# Designing a minibinder for hypoxanthine phosphoribosyltransferase

The target is hypoxanthine phosphoribosyltransferase from the Bacteroidota/Chlorobiota group.

Target sequence: MADFIFEKYISKEEIDKRVKEIATNISNDYKDKEPVILLTLKGAIIFGADLMREITIPLKVETIIAKSYGNNIQTSGAVNILQNQVDFKNKDIIIIEDIVDTGLTMKKLLEHLKKEEACSIEICTLLYKPDNIVEKVDIKYCGFSIKPLFVVGYGLDYAEYGRNLKDIYIKIK

Starting binder: QLTAEERFQRALSEAAALFARQAEAEAEGDEEELEELEAIEEEVVERFKRGFQEYLEEQRRRRQQ

Backbone model:
Amino acid sequence: MADFIFEKYISKEEIDKRVKEIATNISNDYKDKEPVILLTLKGAIIFGADLMREITIPLKVETIIAKSYGNNIQTSGAVNILQNQVDFKNKDIIIIEDIVDTGLTMKKLLEHLKKEEACSIEICTLLYKPDNIVEKVDIKYCGFSIKPLFVVGYGLDYAEYGRNLKDIYIKIK
Amino acid sequence: QLTAEERFQRALSEAAALFARQAEAEAEGDEEELEELEAIEEEVVERFKRGFQEYLEEQRRRRQQ
């Protein structure tokens, strides 16, 4: 599909600067703790890796792979992956997302982690679309608040393109 | 000899490549390839997590010299 036009929106340099700022804040906020960084794959892989390399305190990394099909399978898949491999009880959890759009998926994940008796749960997202929110969620670490635009790059893909791009682009046509 | 950083970067690149190939196979409707890619997904993700933990340990050692 070659008819789409994309425009650079957030440069890699802007992303790197913001990632370092967030990593510093996390490192300070958790300096006497060992947080569990919970990556929401697949889109958060690049952001998560860049962020984690900049965090200066001890941490553990865990992952979930959520199917983005909007039924029970999305929730069940995420729950099954989490429960099979990770004990969240009494852990300080930082959820890493590439983008929070409606808040629906994040709300369900937060509810699940609360049932697992996590000690604390915070959200870190690279992108946030506040105008699309259906379920309000408290985001402690937000990279960029953006308009409800279609984005690709930096781990966010469109079809077979975009995931390996260094910058974030928006679709303008 | 690969450093811990180089091993982590390789594991990250492998995971990113797997995810990219999954997206392509899904767009192409190649169910056979999707099944094959899913079969190795857990191992690839586990190598990514392990590679990062090794990277962290190496960074800790460097800071304590």

All structures and binding effects here are computed, not measured.

## Design 1

Q: After the binder swaps Glu42→Asp/Phe52→Lys, does predicted binding go down?

A: Yes, sharply, and the model cannot place the binder reliably. Glu42 only grazes the target's Gln85, whereas Phe52, on the binder's second helix, nestles among the target's Met52, Arg53, Leu59 and Val61. Burying a charge in that largely greasy patch is the likelier problem. The starting binder remains the current lead.

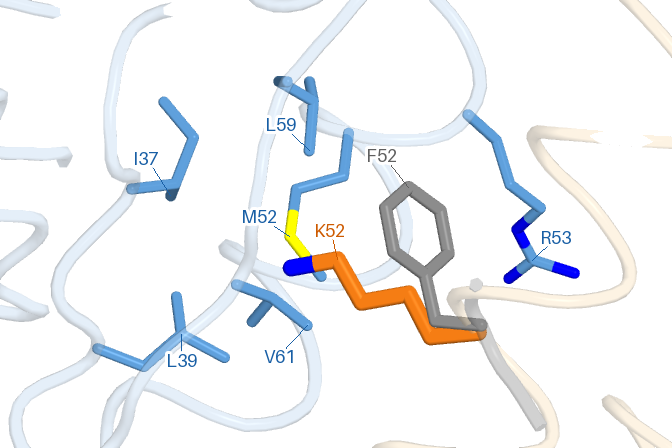
Phe52→Lys overlaid on the earlier pose, with the old side chain gray, the new one orange, and target residues including Met52, Leu59 and Val61 blue. Each close-up shows one of several predicted models, with close polar atoms joined by dashes; a bond that most other predictions lack is treated as absent in the text.

## Design 2

Q: True or false: Ala20→Leu/Glu41→Met would boost predicted affinity.

A: False; it falls steeply, leaving no trustworthy pose. In the current lead, Ala20 on the first helix brushes the target's Arg163, and Glu41 on the second rests against its Ile65. Leucine may be too bulky here, but either swap could be responsible. Both are dropped.

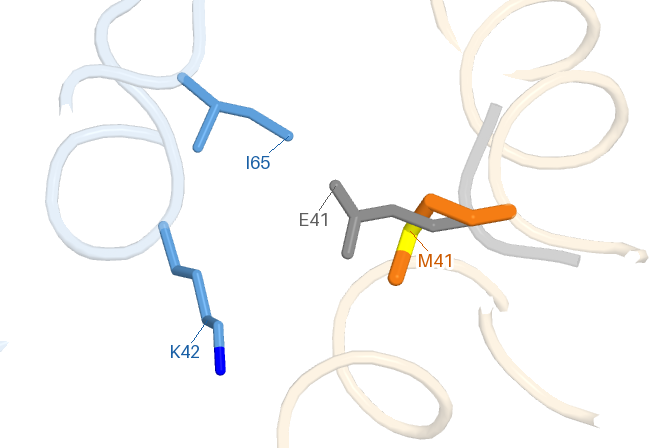
Glu41→Met beside the target's Lys42 and Ile65.

## Design 3

Q: Is Ala16→Leu/Arg60→Tyr predicted to hold the target as well as before?

A: Yes, and better. Ala16 hardly reaches the target's Arg163, and Arg60 has no lasting partner. Now Leu16 meets the target's Ile46, and Tyr60 lies against its Ile57 and Pro58, so added nonpolar contact plausibly helps. Binder Glu41 also gains a salt bridge to the target's Lys67, while Gln9 loses its hydrogen bond to the target's Arg53. This becomes the current lead.

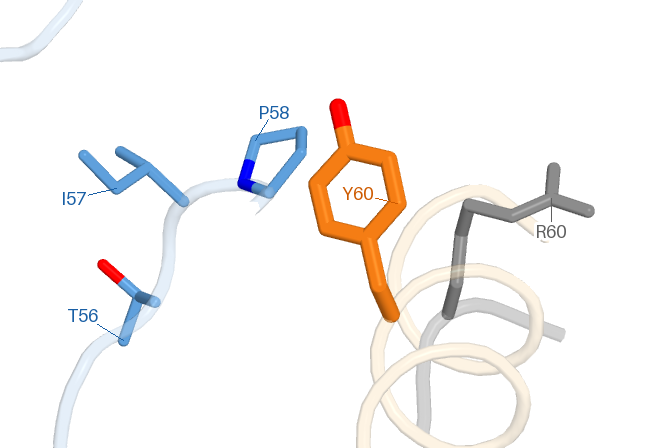
Arg60→Tyr beside the target's Thr56, Ile57 and Pro58.

## Design 4

Q: True or false: Ala27→Tyr/Val45→Tyr would cost some predicted binding.

A: True, binding is lost in the model. Ala27 skims the target's Glu160, and Tyr27 finds no stable partner. Val45 fits against the target's Leu41, Thr63 and Ile65; Tyr45 loses Thr63, and binder Glu41 slips off Ile65. The ring may be too large for this site. Neither swap is kept.

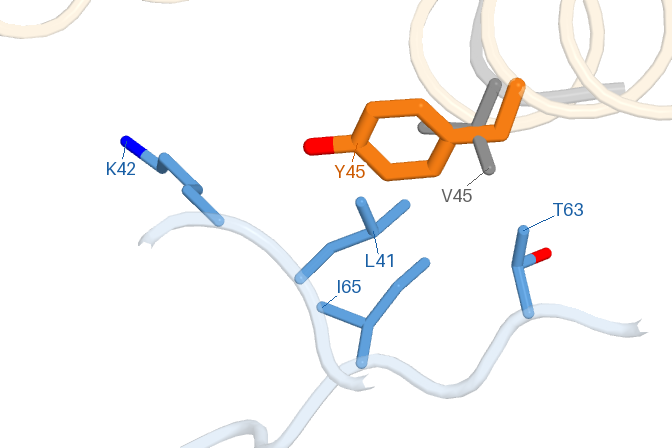
Val45→Tyr near the target's Leu41, Thr63 and Ile65.

## Design 5

Q: Would one expect Glu35→Ala/Glu42→Ala to bind less well than the current lead?

A: No, comparable binding is expected. Glu35 has no regular contact, Glu42 only brushes the target's Gln83, and neither alanine engages the target. Both acids seem dispensable, and the current lead stands.

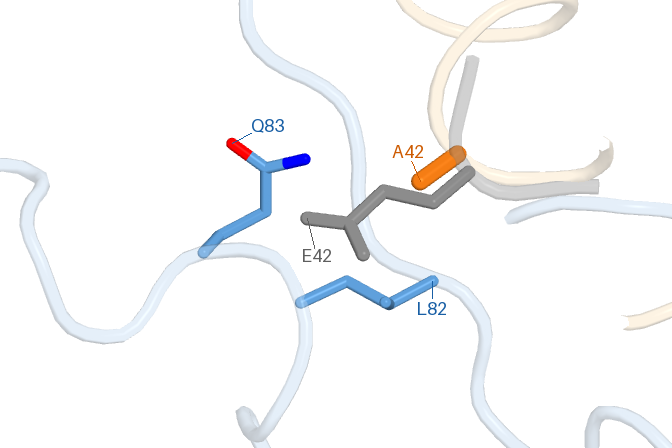
Glu42→Ala near the target's Leu82 and Gln83.

## Design 6

Q: After Ala15→Lys/Leu56→Phe, does predicted binding drop?

A: Yes, severely, with no dependable placement. Ala15 sits at the edge of the target's Ile45, and Leu56 leans on its Met52 and Arg53. A charge beside isoleucine or a rigid ring at position 56 could each disturb the fit. Both swaps are discarded.

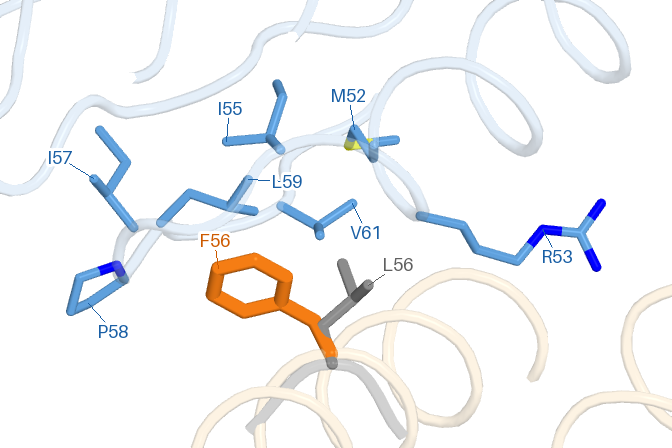
Leu56→Phe overlaid on the earlier pose, near the target's Met52, Arg53 and Leu59.

## Design 7

Q: True or false: Glu41→Lys/Tyr60→Arg would raise predicted affinity.

A: False; it plunges, and the pose becomes uncertain. Lys41 puts a positive charge where glutamate pairs with the target's Lys67, inviting repulsion. Arg60 also removes the ring that covers the target's Ile57 and Pro58. The current lead is unchanged.

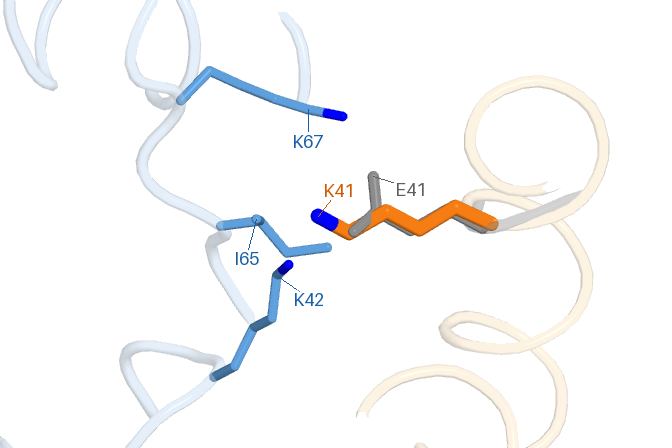
Glu41→Lys overlaid on the earlier pose, near the target's Lys42, Ile65 and Lys67.

## Design 8

Q: Does Phe52→Leu/Leu56→Arg still hold the target as well in the model?

A: Yes, about as well. Leu52 keeps the target's Met52 and Val61 but gives up Ala49 and Arg53. Arg56 still touches the target's Met52 and hydrogen-bonds to the backbone of Met52, Ile55 and Ile57. Its flexible chain and polar tip may explain why it can replace leucine. Neither swap is adopted here.

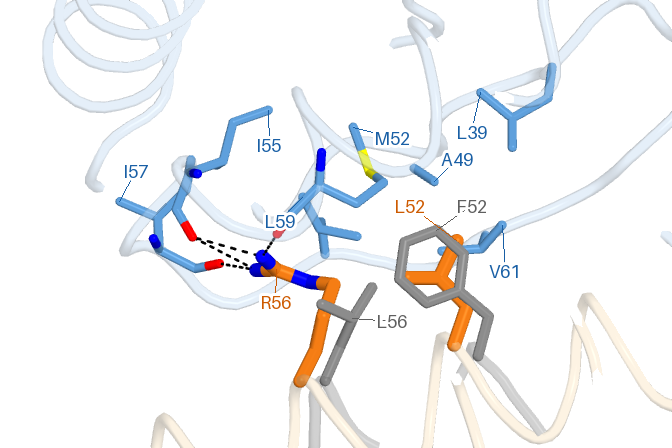
Phe52→Leu/Leu56→Arg among the target's Met52, Ile55, Ile57 and Val61.

## Design 9

Q: True or false: Gln9→Tyr/Phe52→His would sacrifice predicted binding.

A: True, a great deal, and no credible pose emerges. Gln9 only skims the target's Arg53, while Phe52 covers its Ala49, Met52, Arg53 and Val61. Histidine keeps a ring but adds polarity, so this echoes the lysine result, although Tyr9 may contribute. Both are set aside.

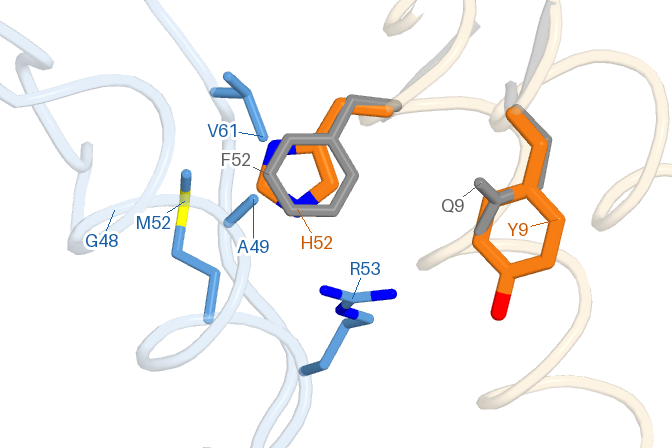
Gln9→Tyr/Phe52→His overlaid on the earlier pose, near the target's Ala49, Met52, Arg53 and Val61.

## Design 10

Q: Is Gln9→Glu/Phe52→Leu predicted to bind the target less well than the current lead?

A: No, it is predicted to bind better. Glu9 turns a glancing contact with the target's Arg53 into a salt bridge. Leu52 touches less than phenylalanine does but retains the target's Met52 and Val61. The charge pairing may help, though neither swap is tested alone. This is now the current lead.

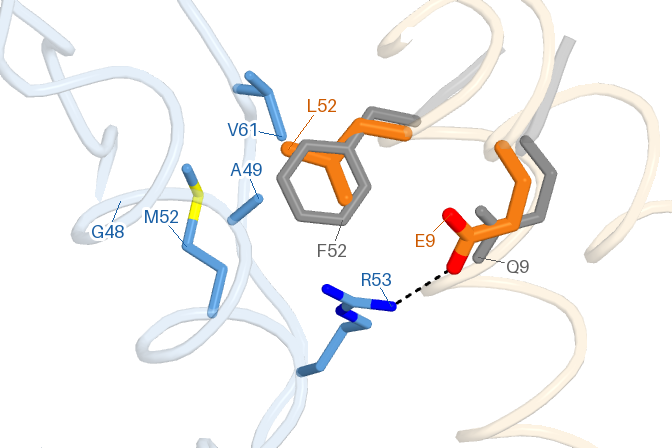
Gln9→Glu/Phe52→Leu beside the target's Met52, Arg53 and Val61.

## Design 11

Q: With Val45→His/Lys49→Tyr, does predicted binding decline?

A: Yes, drastically, and the model finds no convincing arrangement. Val45 contacts the target's Leu41 and Thr63. Lys49 lies along its strand from Val61 to Thr63, forming a salt bridge with Glu62. Tyrosine cannot make that bridge, and histidine may fit poorly in valine's place. Neither is carried forward.

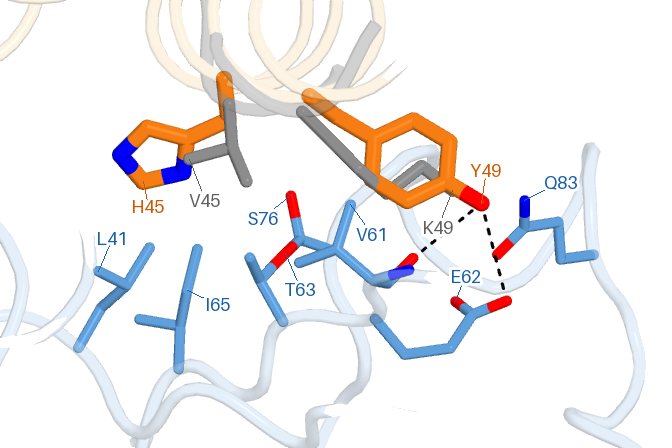
Val45→His/Lys49→Tyr near the target's Leu41, Val61, Glu62 and Thr63.

## Design 12

Q: True or false: Gln22→Met/Glu42→Leu would strengthen predicted binding.

A: False; it stays about level. Met22 replaces a hydrogen bond to the target's Lys42 with nonpolar contact, perhaps an even trade. Leu42 just reaches the target's Ile65, where glutamate has no steady partner. The current lead stays.

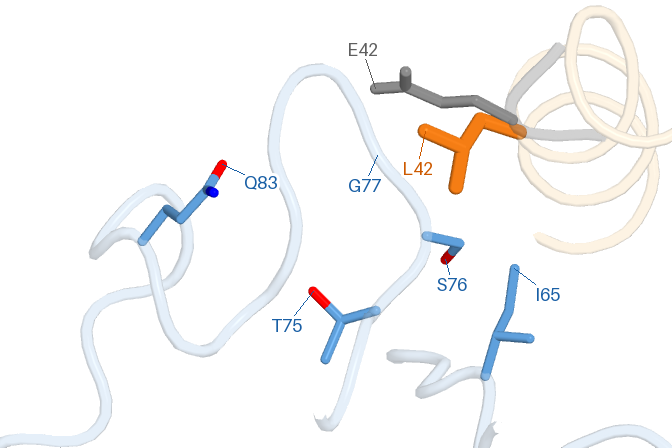
Glu42→Leu near the target's Ile65 and Gln83.

## Design 13

Q: Is Leu16→Gln/Arg63→Gln expected to grip the target as well as before?

A: Yes, roughly as well. Gln16 touches the target's Ile46 as leucine does, suggesting that reach matters more than greasiness here. Gln63 exchanges arginine's contact with the target's Thr56 for a hydrogen bond to that residue's backbone. The swaps are not retained.

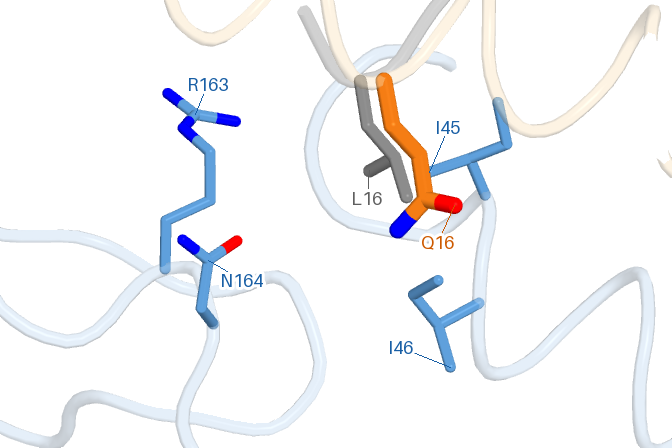
Leu16→Gln near the target's Ile45 and Ile46.

## Design 14

Q: True or false: Glu9→Met/Leu12→Ile would weaken modelled binding.

A: False; modelled binding is retained. Ile12 meets the target's Ile45 just as leucine does. Met9 loses the salt bridge to the target's Arg53, so that bridge looks optional, which cautions against crediting it alone for Design 10. The current lead holds.

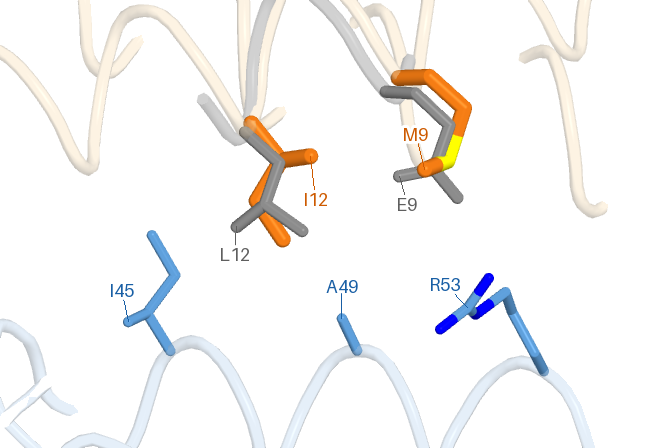
Glu9→Met/Leu12→Ile beside the target's Ile45, Ala49 and Arg53.

## Design 15

Q: Would one expect Glu41→Gln/Arg63→Ala to bind more weakly than the current lead?

A: No, similar binding is expected. Gln41 gives up the salt bridge to the target's Lys67 but still rests on Ile65, while Ala63 no longer reaches the target's Thr56. Neither lost contact appears essential. The current lead remains.

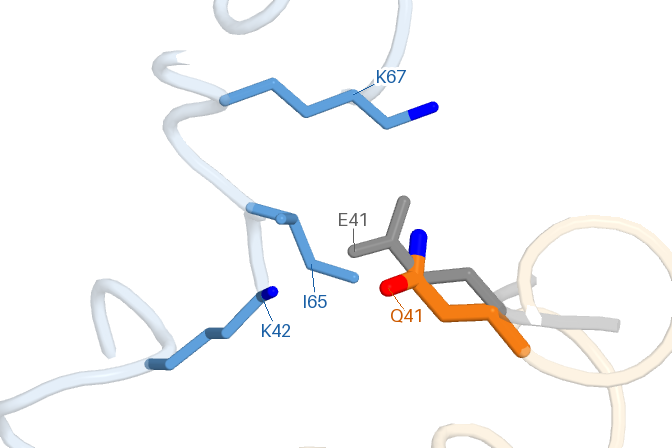
Glu41→Gln beside the target's Lys42, Ile65 and Lys67.

## Design 16

Q: After Leu12→Phe/Ala20→Ser, does predicted binding go down?

A: No, it goes up. Leu12 touches the target's Ile45, whereas Phe12 spreads across Ile45, Ile46 and Ala49. Ser20 lightly meets the target's Arg163 and Asn164, where alanine has no lasting contact. Binder Leu16 gains the target's Ile45, Phe19 gains Arg163, and Glu41 pairs with Lys42, although Glu9 loses its bridge. Broader nonpolar coverage is a plausible cause, but neither swap can be credited alone. This becomes the current lead.

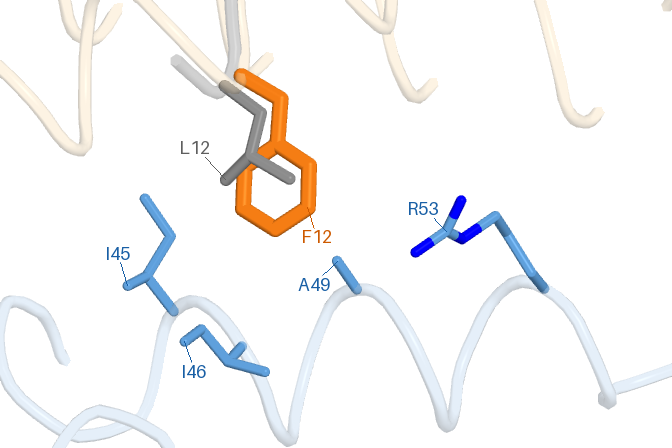
Leu12→Phe beside the target's Ile45, Ile46 and Ala49.

## Design 17

Q: True or false: Glu24→Ala/Tyr55→His would improve predicted affinity.

A: False; it is about unchanged. Ala24 gives up contact with the target's Glu160, and His55 lies against the target's Arg53 as tyrosine does, so either ring seems to serve. Binder Glu41 loses its bridge to the target's Lys42, while Gln59 gains a hydrogen bond to the backbone of Arg53. Neither swap is kept.

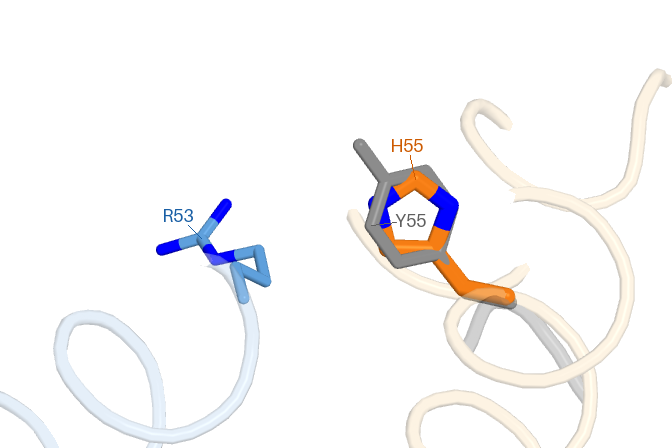
Tyr55→His beside the target's Arg53.

## Design 18

Q: Does Glu24→Asp/Glu41→Asp hold the target as well in the model?

A: No, it is predicted to hold on less well. Asp41 loses glutamate's contacts with the target's Lys42 and Ile65, probably because it is shorter. Asp24 still touches the target's Glu160, but now it and binder Glu28 bring negative charge close to that acid. Lost reach and repulsion may both matter, and the swaps are dropped.

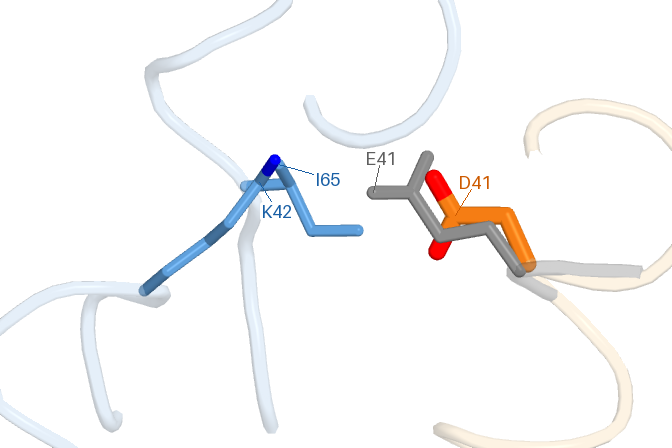
Glu41→Asp near the target's Lys42 and Ile65.

## The resulting binder

Design 16 is the best overall, carrying Gln9→Glu/Leu12→Phe/Ala16→Leu/Ala20→Ser/Phe52→Leu/Arg60→Tyr. Its modelled interface is confident, and it is predicted to bind far better than the starting binder.

Final sequence: QLTAEERFERAFSEALALFSRQAEAEAEGDEEELEELEAIEEEVVERFKRGLQEYLEEQYRRRQQ

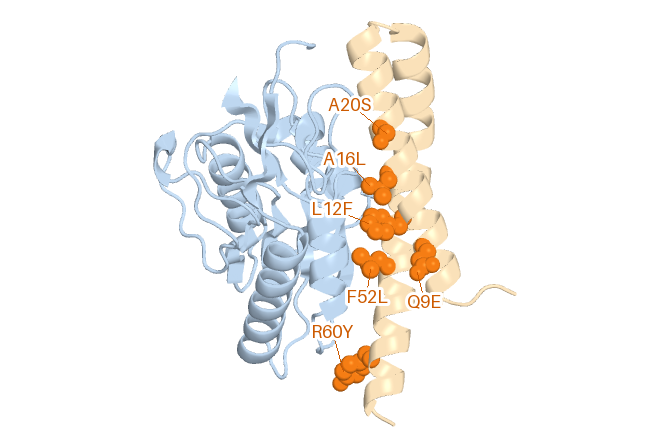
The final complex, with the target pale blue, the binder pale orange, and side chains that differ from the start as orange spheres.

## What this target wants

The predictions favor a nonpolar core spanning both binder helices. On the first, Phe12, Leu16 and Phe19 cover the target's Ile45 and its neighbors, though glutamine also serves at 16. On the second, Val45 and Phe48 meet the target's Leu41, Leu39 and Thr63, leucine or phenylalanine at 52 covers its Met52 and Val61, and Tyr60 extends to its Ile57 and Pro58. Position 56 takes leucine or a backbone-binding arginine.

Around that core, the predictions favor keeping Lys49 opposite the target's Glu62, Gln53 bonded to the backbone of its Leu59 and Val61, glutamate or glutamine at 41, and a small residue at 20. Binder positions 9, 35, 42 and 63 are more forgiving.

Since swaps come in pairs, the warnings are inferences: avoid polar residues at 52, rings at 45 or 56, lysine at 15, lysine or aspartate at 41, and negative charge crowded against the target's Glu160.